Engineer: The target is C-type lectin lectoxin-Thr1-like from Colubroidea, possibly just one domain of it.

Target sequence: MQRFLFLNFGLLVVALSLSGAKGCCPQEWFSRGAFCYKVFEEAKTWEEAEKYCKKYKHGCHLACLDDKEELEDMAVHISQKFHVDNIWIGLSRPSQEENWKWGDGSKLSYTSWKSGKPNNKQKNKNCVELWAESGYKNWNNEECASLRPFFCQCLF

Starting minibinder: DDDFELFIRILRKLKAQMAELAEVQSQPQTAQNKKKIRRIKKAIKKLMRRLKMVMKEVQKRSQ

Backbone model:
Amino acid sequence: MQRFLFLNFGLLVVALSLSGAKGCCPQEWFSRGAFCYKVFEEAKTWEEAEKYCKKYKHGCHLACLDDKEELEDMAVHISQKFHVDNIWIGLSRPSQEENWKWGDGSKLSYTSWKSGKPNNKQKNKNCVELWAESGYKNWNNEECASLRPFFCQCLF
Amino acid sequence: DDDFELFIRILRKLKAQMAELAEVQSQPQTAQNKKKIRRIKKAIKKLMRRLKMVMKEVQKRSQ
């Protein structure tokens, strides 16, 4: 009880003393809302890409694009970089029988699947990529071991 | 503690987003400003979700 109350007071005092921080992103990161985004072109498996984002800075992960306007803004940004490869994002499932989950805990309500996807005819297509030929507007499920550029989302 | 530092970062961003929301809400409600309000509210919801996840981890360690 005392530790919980002390922690709450400490958090309240810090919150009340915080200045409004501008959403400044490091050089080469794209700013949108409270978040910073960057495409990394070195191809990695989905798991290694997620680990790379998380090691970059605590609070980073593969991009969780749970909103249509957010996805559309990112598609424009990515297309301006002239990428030809599909790009990993932070949507995956542990197995074909389990639900798709965003890595940041965002609710899966908005979807943008490529026509006919997710394709469940082959097992192990449990990771999600932005489909380059759609201008990065549509999702494709793919084998998590495939090597792809990837899209990190961070809180700086 | 990395989780505590992240928690503080999220709080700072929430405060900034809430201030921007209040500012835009005080302006004439054009189509552009309504869109801005919607985007800020979605950012706040996403930050709140992240804050809850980090709080759970911090509380777990304090036990």
């Amino acid at each position: 009880m005392q530790r919980f109350l002390f922690l709450n007071f400490g958090l309240l005092v810090v919150a009340l003393s915080l200045s409004g921080a501008k959403g400044c992103c490091p050089q080469e990161w794209f700013s949108r809302g409270a978040f910073c985004y960057k495409v990394f072109e070195e191809a990695k498996t989905w798991e290694e890409a997620e680990k790379y984002c998380k090691k970059y800075k605590h609070g980073c992960h593969l991009a969780c694009l749970d909103d249509k306007e957010e996805l559309e803004d990112m598609a424009v940004h990515i297309s301006q970089k002239f990428h030809v490869d599909n790009i990993w994002i932070g949507l995956s499932r542990p197995s074909q029988e389990e639900n798709w989950k965003w890595g940041d805990g965002s609710k899966l309500s908005y979807t943008s699947w490529k026509s006919g996807k997710p394709n469940n005819k082959q097992k192990n297509k449990n990771c999600v990529e932005l489909w380059a030929e759609s201008g990065y507007k549509n999702w494709n499920n793919e084998e998590c071991a495939s090597l792809r550029p990837f899209f990190c989302q961070c809180l700086f | 503690d990395d989780d505590f530092e992240l928690f503080i970062r999220i709080l700072r961003k929430l405060k900034a987003q809430m201030a921007e929301l209040a500012e835009v809400q005080s302006q004439p409600q054009t189509a552009q400003n309504k869109k801005k309000i919607r985007r800020i509210k979605k950012a706040i919801k996403k930050l709140m979700r992240r804050l809850k996840m980090v709080m759970k981890e911090v509380q777990k360690r304090s036990q």

How does the starting design sit?

Analyst: It uses two helices. The first lies along the target's His58, Leu155 and Phe156. The second covers the target's Phe35 and points lysines and arginines at an acidic stretch from Asp66 to Asp73. Structures and binding changes alike come from computer predictions, not measurements. Each design is compared with the parent sequence, the best so far, and its mutations carry forward only if it ranks better.

Engineer: What happens with serine in place of Asp2 and arginine in place of Lys46?

Analyst: Binder Asp2 rests on the target's His58. Lys46 lies against the target's Phe35, hydrogen-bonds to the Cys64 backbone and forms salt bridges with Asp66 and Glu70. Predicted binding is reduced. Ser2 only grazes His58, while Arg46 gains a hydrogen bond to the target's Gln153 but loses the Asp66 bridge. Either loss could matter.

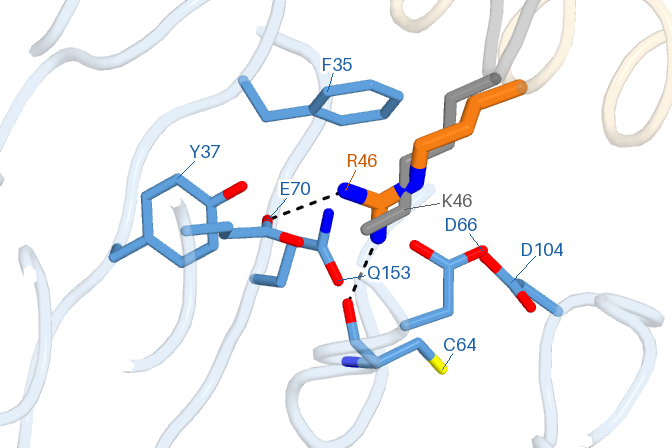
Arginine in place of Lys46 near target Phe35, Asp66, Glu70 and Gln153, with the old side chain gray, the new one orange and target residues blue. The close-ups each come from a single predicted structure, whose polar contacts are dashed; the text follows the consensus of the predictions, so the two can differ.

Engineer: And serine in place of Asp2, glutamine in place of Arg9 and asparagine in place of Arg38?

Analyst: Asp2 meets the target's His58. Arg9 lies against the target's Phe156 and like-charged Lys57, bonding to the His58 and Leu155 backbones, while Arg38 pairs with target Glu69. This design ranks worse. Ser2 keeps its contact and Gln9 finds other hydrogen bonds, but Asn38 has no lasting partner, so the missing salt bridge may contribute.

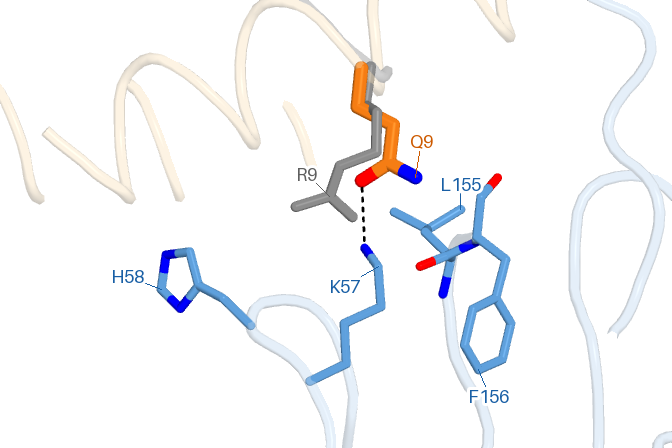
Glutamine in place of Arg9 beside target Lys57, His58, Leu155 and Phe156.

Engineer: What about histidine in place of Lys13, lysine in place of Glu20 and methionine in place of Arg50?

Analyst: Lys13 touches the target's Ala34, Leu155 and Phe156 backbone, Glu20 has no stable contact, and Arg50 hydrogen-bonds to target His61. The modelled interface improves, making this the parent sequence. His13 gives up Ala34, and Lys20 stays free. Met50 settles against the target's Phe35, Gly59 and Leu155, a largely nonpolar patch that plausibly suits it better than a charge, though its contribution isn't isolated.

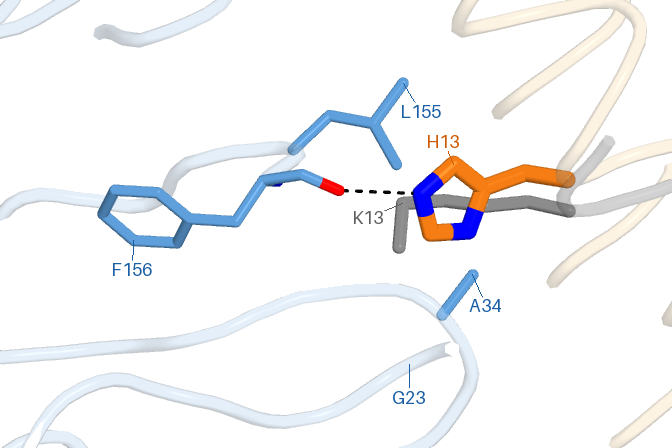
Histidine in place of Lys13 near target Ala34, Leu155 and Phe156.

Engineer: Suppose we put isoleucine in place of Met50 and tyrosine in place of Met53.

Analyst: Met50 occupies that patch, and Met53 leans on the target's Asp104. The modelled interaction gets much weaker. Tyr53 touches the target's Asp104 and Gly105, but Ile50 retains only Phe35. A shorter, branched side chain probably cannot span the patch.

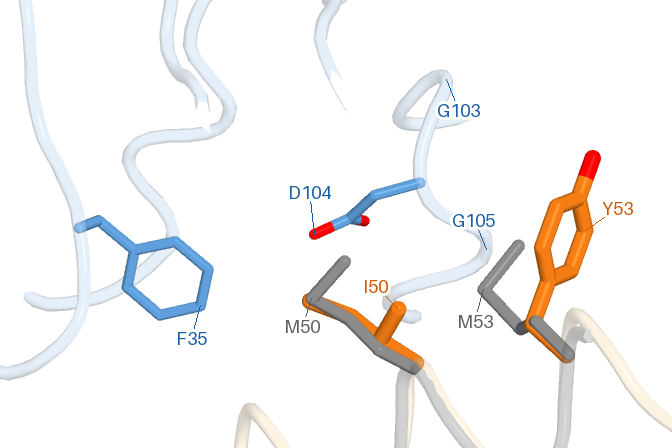
Isoleucine in place of Met50 and tyrosine in place of Met53 near target Phe35 and Asp104, with the old binder overlaid on the new pose.

Engineer: How about leucine in place of Asp3 and tyrosine in place of Lys46?

Analyst: Asp3 hydrogen-bonds to the target's His58, and Lys46 bridges target Asp66 and Glu70. The pair is expected to reduce affinity sharply. Leu3 hardly reaches His58. Tyr46 keeps Phe35 and hydrogen-bonds to Asp66, but a neutral ring cannot form salt bridges, a likely cost.

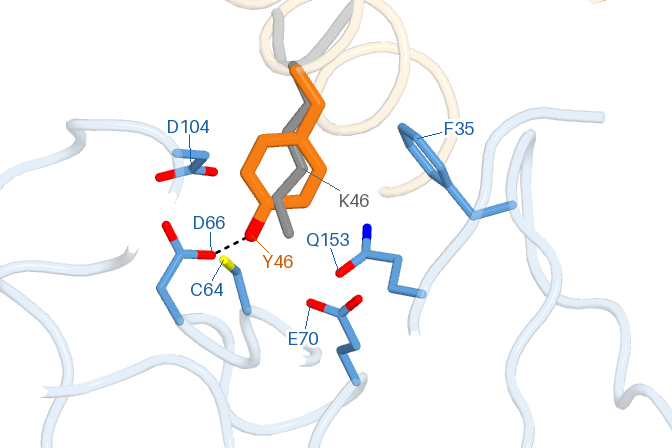
Tyrosine in place of Lys46 near target Phe35, Asp66 and Glu70, with the old binder overlaid.

Engineer: And tyrosine in place of Lys46 with histidine in place of Lys35 and tryptophan in place of Arg39?

Analyst: Lys46 holds those bridges, and in the parent sequence Lys35 pairs with target Glu69. Arg39 pairs with target Asp73, close to like-charged Arg32. The design ranks far worse. His35 hydrogen-bonds to Glu69, Trp39 lies over the acidic residues, and Tyr46 keeps only Phe35. Removing so much positive charge opposite an acidic surface is the probable trouble.

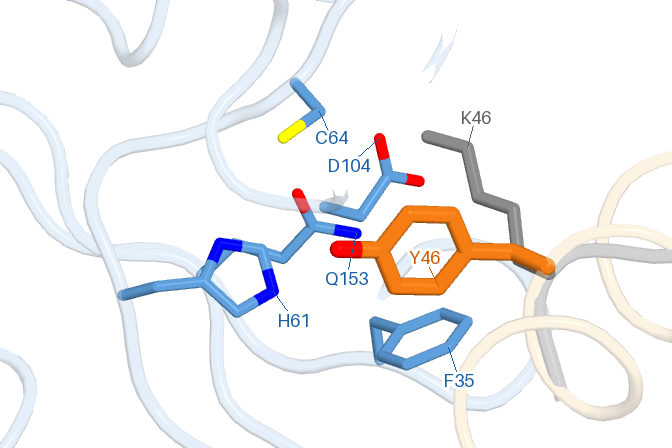
Tyrosine in place of Lys46 near target Phe35, His61 and Cys64, with the old binder overlaid.

Engineer: What do alanine in place of Arg49 and glutamate in place of Met53 do?

Analyst: Arg49 runs along the target's Asp104–Ser106 loop, hydrogen-bonding to Ser106, and Met53 touches Asp104. The modelled interface deteriorates. Neither replacement holds the loop: alanine is presumably too short, and glutamate may be repelled by Asp104.

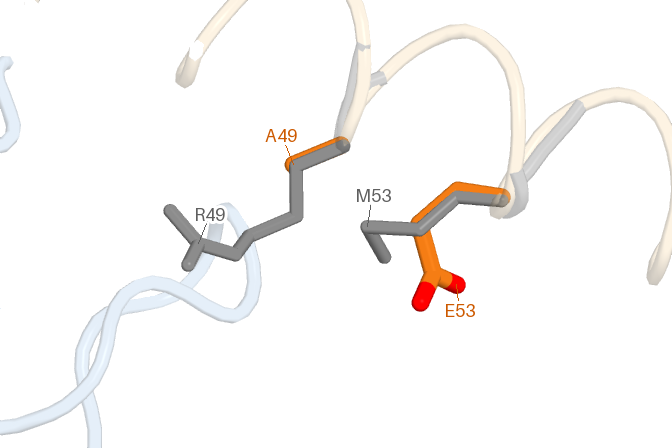
Alanine in place of Arg49 and glutamate in place of Met53, with the old binder overlaid and no target residue close enough to draw.

Engineer: Consider lysine in place of His13, glutamine in place of Met50 and alanine in place of Ser62.

Analyst: His13 meets the target's Leu155 and Phe156, Met50 covers the nonpolar patch, and Ser62 has no regular partner. Predicted binding is greatly reduced. Lys13 recovers target Ala34, and Ala62 stays free. Gln50 touches the target's Phe35 and Leu155 and bonds to His61, but loses Gly59. Its polar amide may fit poorly there, though reverting position 13 could also count.

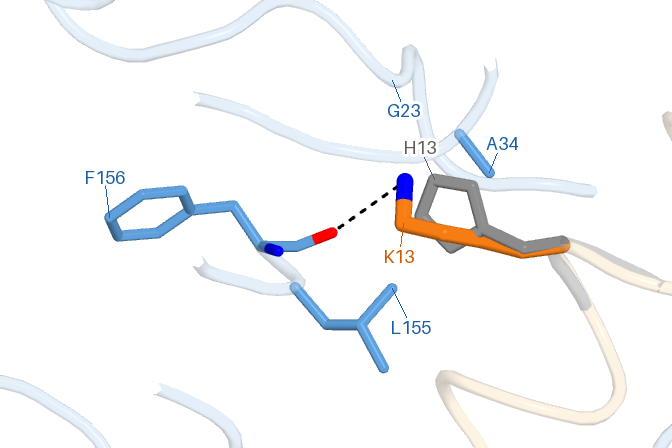
Lysine in place of His13 near target Ala34, Leu155 and Phe156, with the old binder overlaid.

Engineer: What about arginine in place of Leu6 and glutamine in place of Arg9?

Analyst: Leu6 sits on the target's His58 and Gly59, while Arg9 links Lys57, His58, Leu155 and Phe156. The modelled interaction weakens considerably. Arg6 keeps only His58, Gln9 keeps only a bond to the Leu155 backbone, and binder Asp3 loses its hydrogen bond. The first helix seems less well anchored.

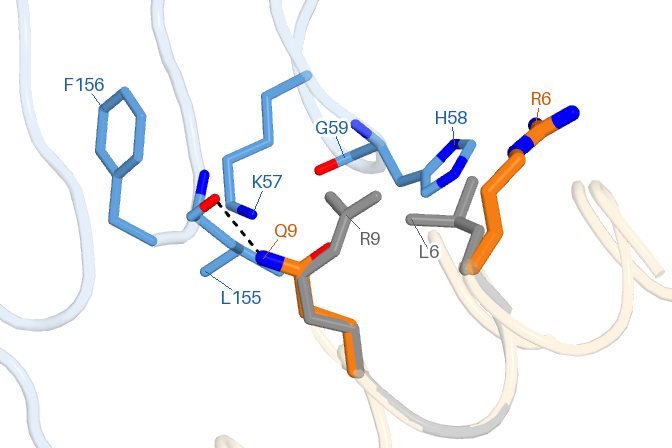
Arginine in place of Leu6 and glutamine in place of Arg9 near target His58, Gly59 and Leu155, with the old binder overlaid.

Engineer: And glutamine in place of Leu6, histidine in place of Arg39 and glutamine in place of Met53?

Analyst: Those residues contact the target's His58 and Gly59, Asp73, and Asp104, respectively. The modelled interface deteriorates badly. Gln6 loses Gly59, Gln53 leaves the loop, and His39 trades the salt bridge for hydrogen bonds to target Arg32 and Glu69. Those bonds apparently don't make up for the losses.

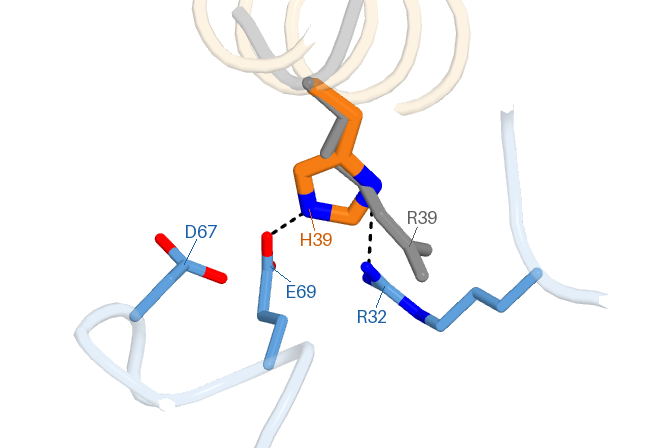
Histidine in place of Arg39 near target Arg32, Asp67 and Glu69, with the old binder overlaid.

Engineer: How does the design fare with aspartate in place of Lys46, threonine in place of Arg49 and isoleucine in place of Met50?

Analyst: Lys46 pairs with the target's acids, Arg49 follows its Asp104–Ser106 loop, and Met50 spans its nonpolar patch. This ranks much worse. Asp46 puts negative charge near target Asp66, Glu70 and Asp104, suggesting repulsion. Thr49 retains only Gly105, and Ile50 only Phe35.

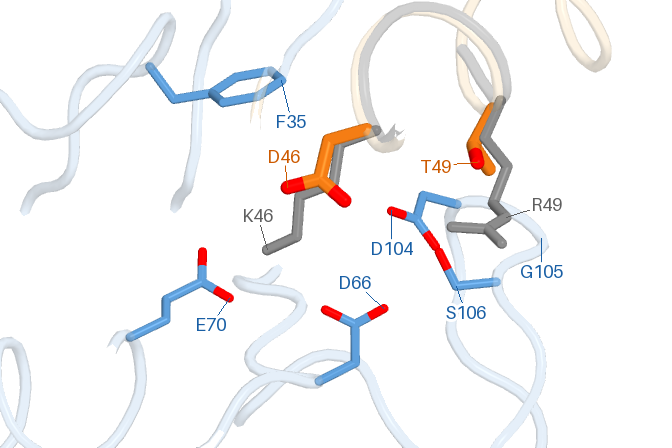
Aspartate in place of Lys46 and threonine in place of Arg49 near target Asp66, Glu70 and Gly105, with the old binder overlaid.

Engineer: What follows from lysine in place of Arg9, leucine in place of Ile10 and serine in place of Met50?

Analyst: Arg9 bonds to the target's backbone, Ile10 touches its Leu155, and Met50 covers the patch. A large drop in affinity is expected. Leu10 keeps its contact, but Lys9 loses the backbone bonds while staying near target Lys57, and Ser50 scarcely meets Phe35. Charge alone seems insufficient at 9, and serine too small at 50.

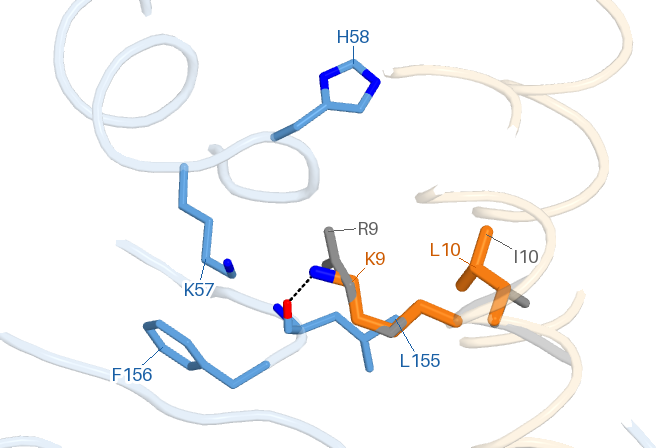
Lysine in place of Arg9 and leucine in place of Ile10 near target Lys57, Leu155 and Phe156, with the old binder overlaid.

Engineer: And valine in place of Leu6 with phenylalanine in place of Arg39?

Analyst: Leu6 covers the target's His58 and Gly59, and Arg39 sits between its Asp73 and Arg32. Predicted binding is reduced. Phe39 rests on the target's Arg32 and Gly33 with no salt bridge, while the shorter Val6 misses Gly59. Either could be responsible.

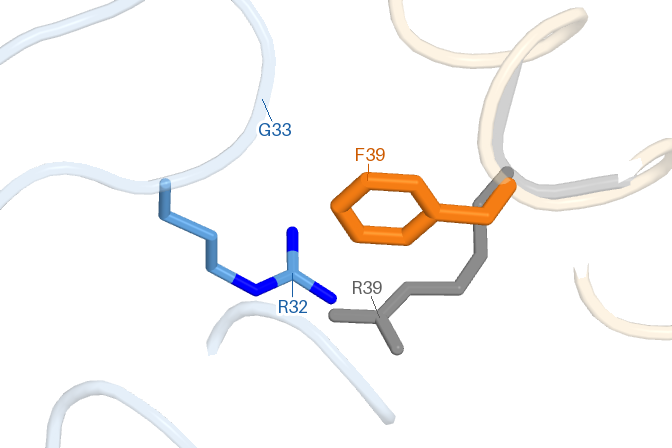
Phenylalanine in place of Arg39 beside target Arg32 and Gly33, with the old binder overlaid.

Engineer: What about tyrosine in place of Leu6, phenylalanine in place of Gln17 and threonine in place of Arg49?

Analyst: Leu6 meets the target's His58 and Gly59, Gln17 its Ala34, and Arg49 its Asp104–Ser106 loop. The modelled interaction gets weaker. Tyr6 preserves both contacts and Phe17 adds target Gly33, but Thr49 lets go of the loop and binder Leu47 leaves Phe35. That points tentatively to the second helix.

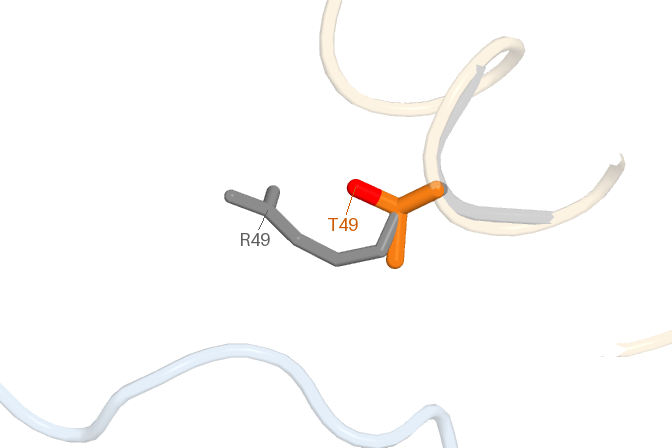
Threonine in place of Arg49, with the old binder overlaid and no target residue near enough to draw.

Engineer: And glycine in place of Arg9, leucine in place of Arg49 and phenylalanine in place of Met53?

Analyst: Arg9 holds the target's backbone at His58 and Leu155, while Arg49 and Met53 meet the Asp104 loop. The design ranks worse. Gly9 just brushes Leu155, Leu49 skims the loop, and Phe53 finds no consistent partner. Losing the arginines' reach and hydrogen bonds probably matters.

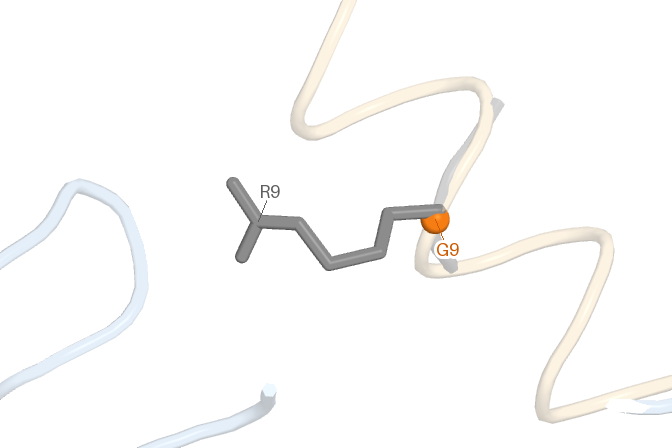
Glycine in place of Arg9, with the old binder overlaid and no target residue within drawing range.

Engineer: What happens with isoleucine in place of Arg39 and alanine in place of Gln59?

Analyst: Arg39 bridges to the target's Asp73 beside its Arg32, and binder Gln59 makes no stable contact. Predicted binding is improved, so both mutations enter the parent sequence. Ile39 rests against Arg32, and Ala59 stays free. Binder Lys35 switches from Glu69 to bridge Asp73 and binder Ala43 meets target Gly33, although Lys46 loses Asp66. Relieving repulsion while Asp73 stays paired may help. Relief alone doesn't guarantee a gain, since designs with tryptophan, histidine or phenylalanine here rank worse, albeit alongside other mutations.

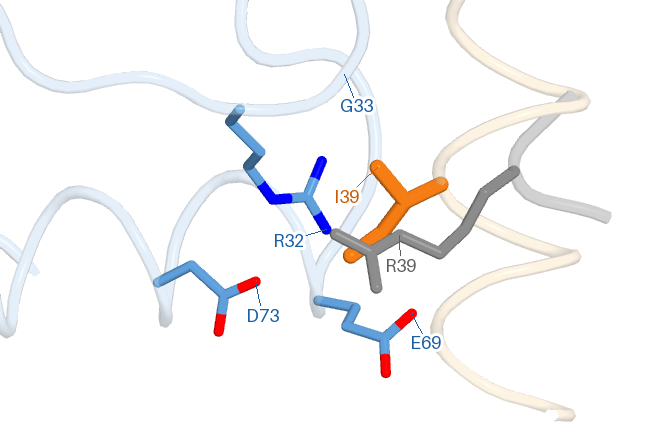
Isoleucine in place of Arg39 near target Arg32, Gly33, Glu69 and Asp73.

Engineer: Which design is best overall?

Analyst: That one, carrying His13, Lys20, Ile39, Met50 and Ala59. It ranks far better than the start, with a confidently predicted interface.

Final sequence: DDDFELFIRILRHLKAQMAKLAEVQSQPQTAQNKKKIRIIKKAIKKLMRMLKMVMKEVAKRSQ

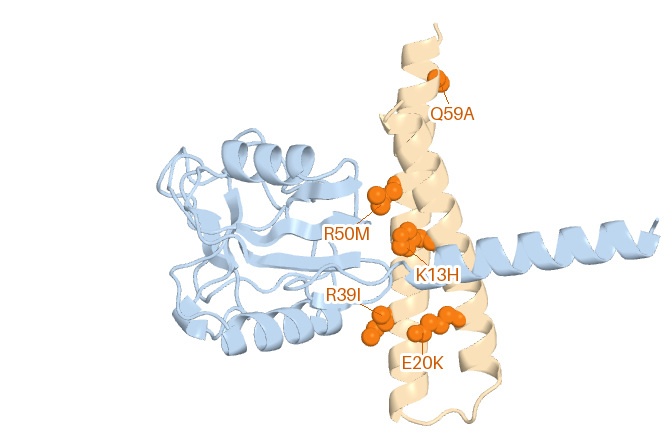
The final complex, with the target pale blue, the binder pale orange and side chains that differ from the start as orange spheres.

Engineer: So what does this target want from a binder?

Analyst: The predictions favor a nonpolar center flanked by charged and hydrogen-bonding contacts. Binder Met50 offers a long, flexible, nonpolar side chain to the target's Phe35, Gly59 and Leu155, supported by Leu47 and Ile10. On the first helix, Asp3 and Leu6 meet target His58, while Arg9 and His13 bond to the target's backbone. On the second, Lys35, Arg38, Lys42 and Lys46 supply positive charge to the acidic stretch, Arg49 reaches target Ser106, and nonpolar Ile39 suits target Arg32.

They disfavor branched, small or polar residues at binder position 50, aromatic or acidic ones at 46, short or polar ones at 6, and replacing the arginines at 9 or 49. Every design combines mutations, so these preferences remain inferences.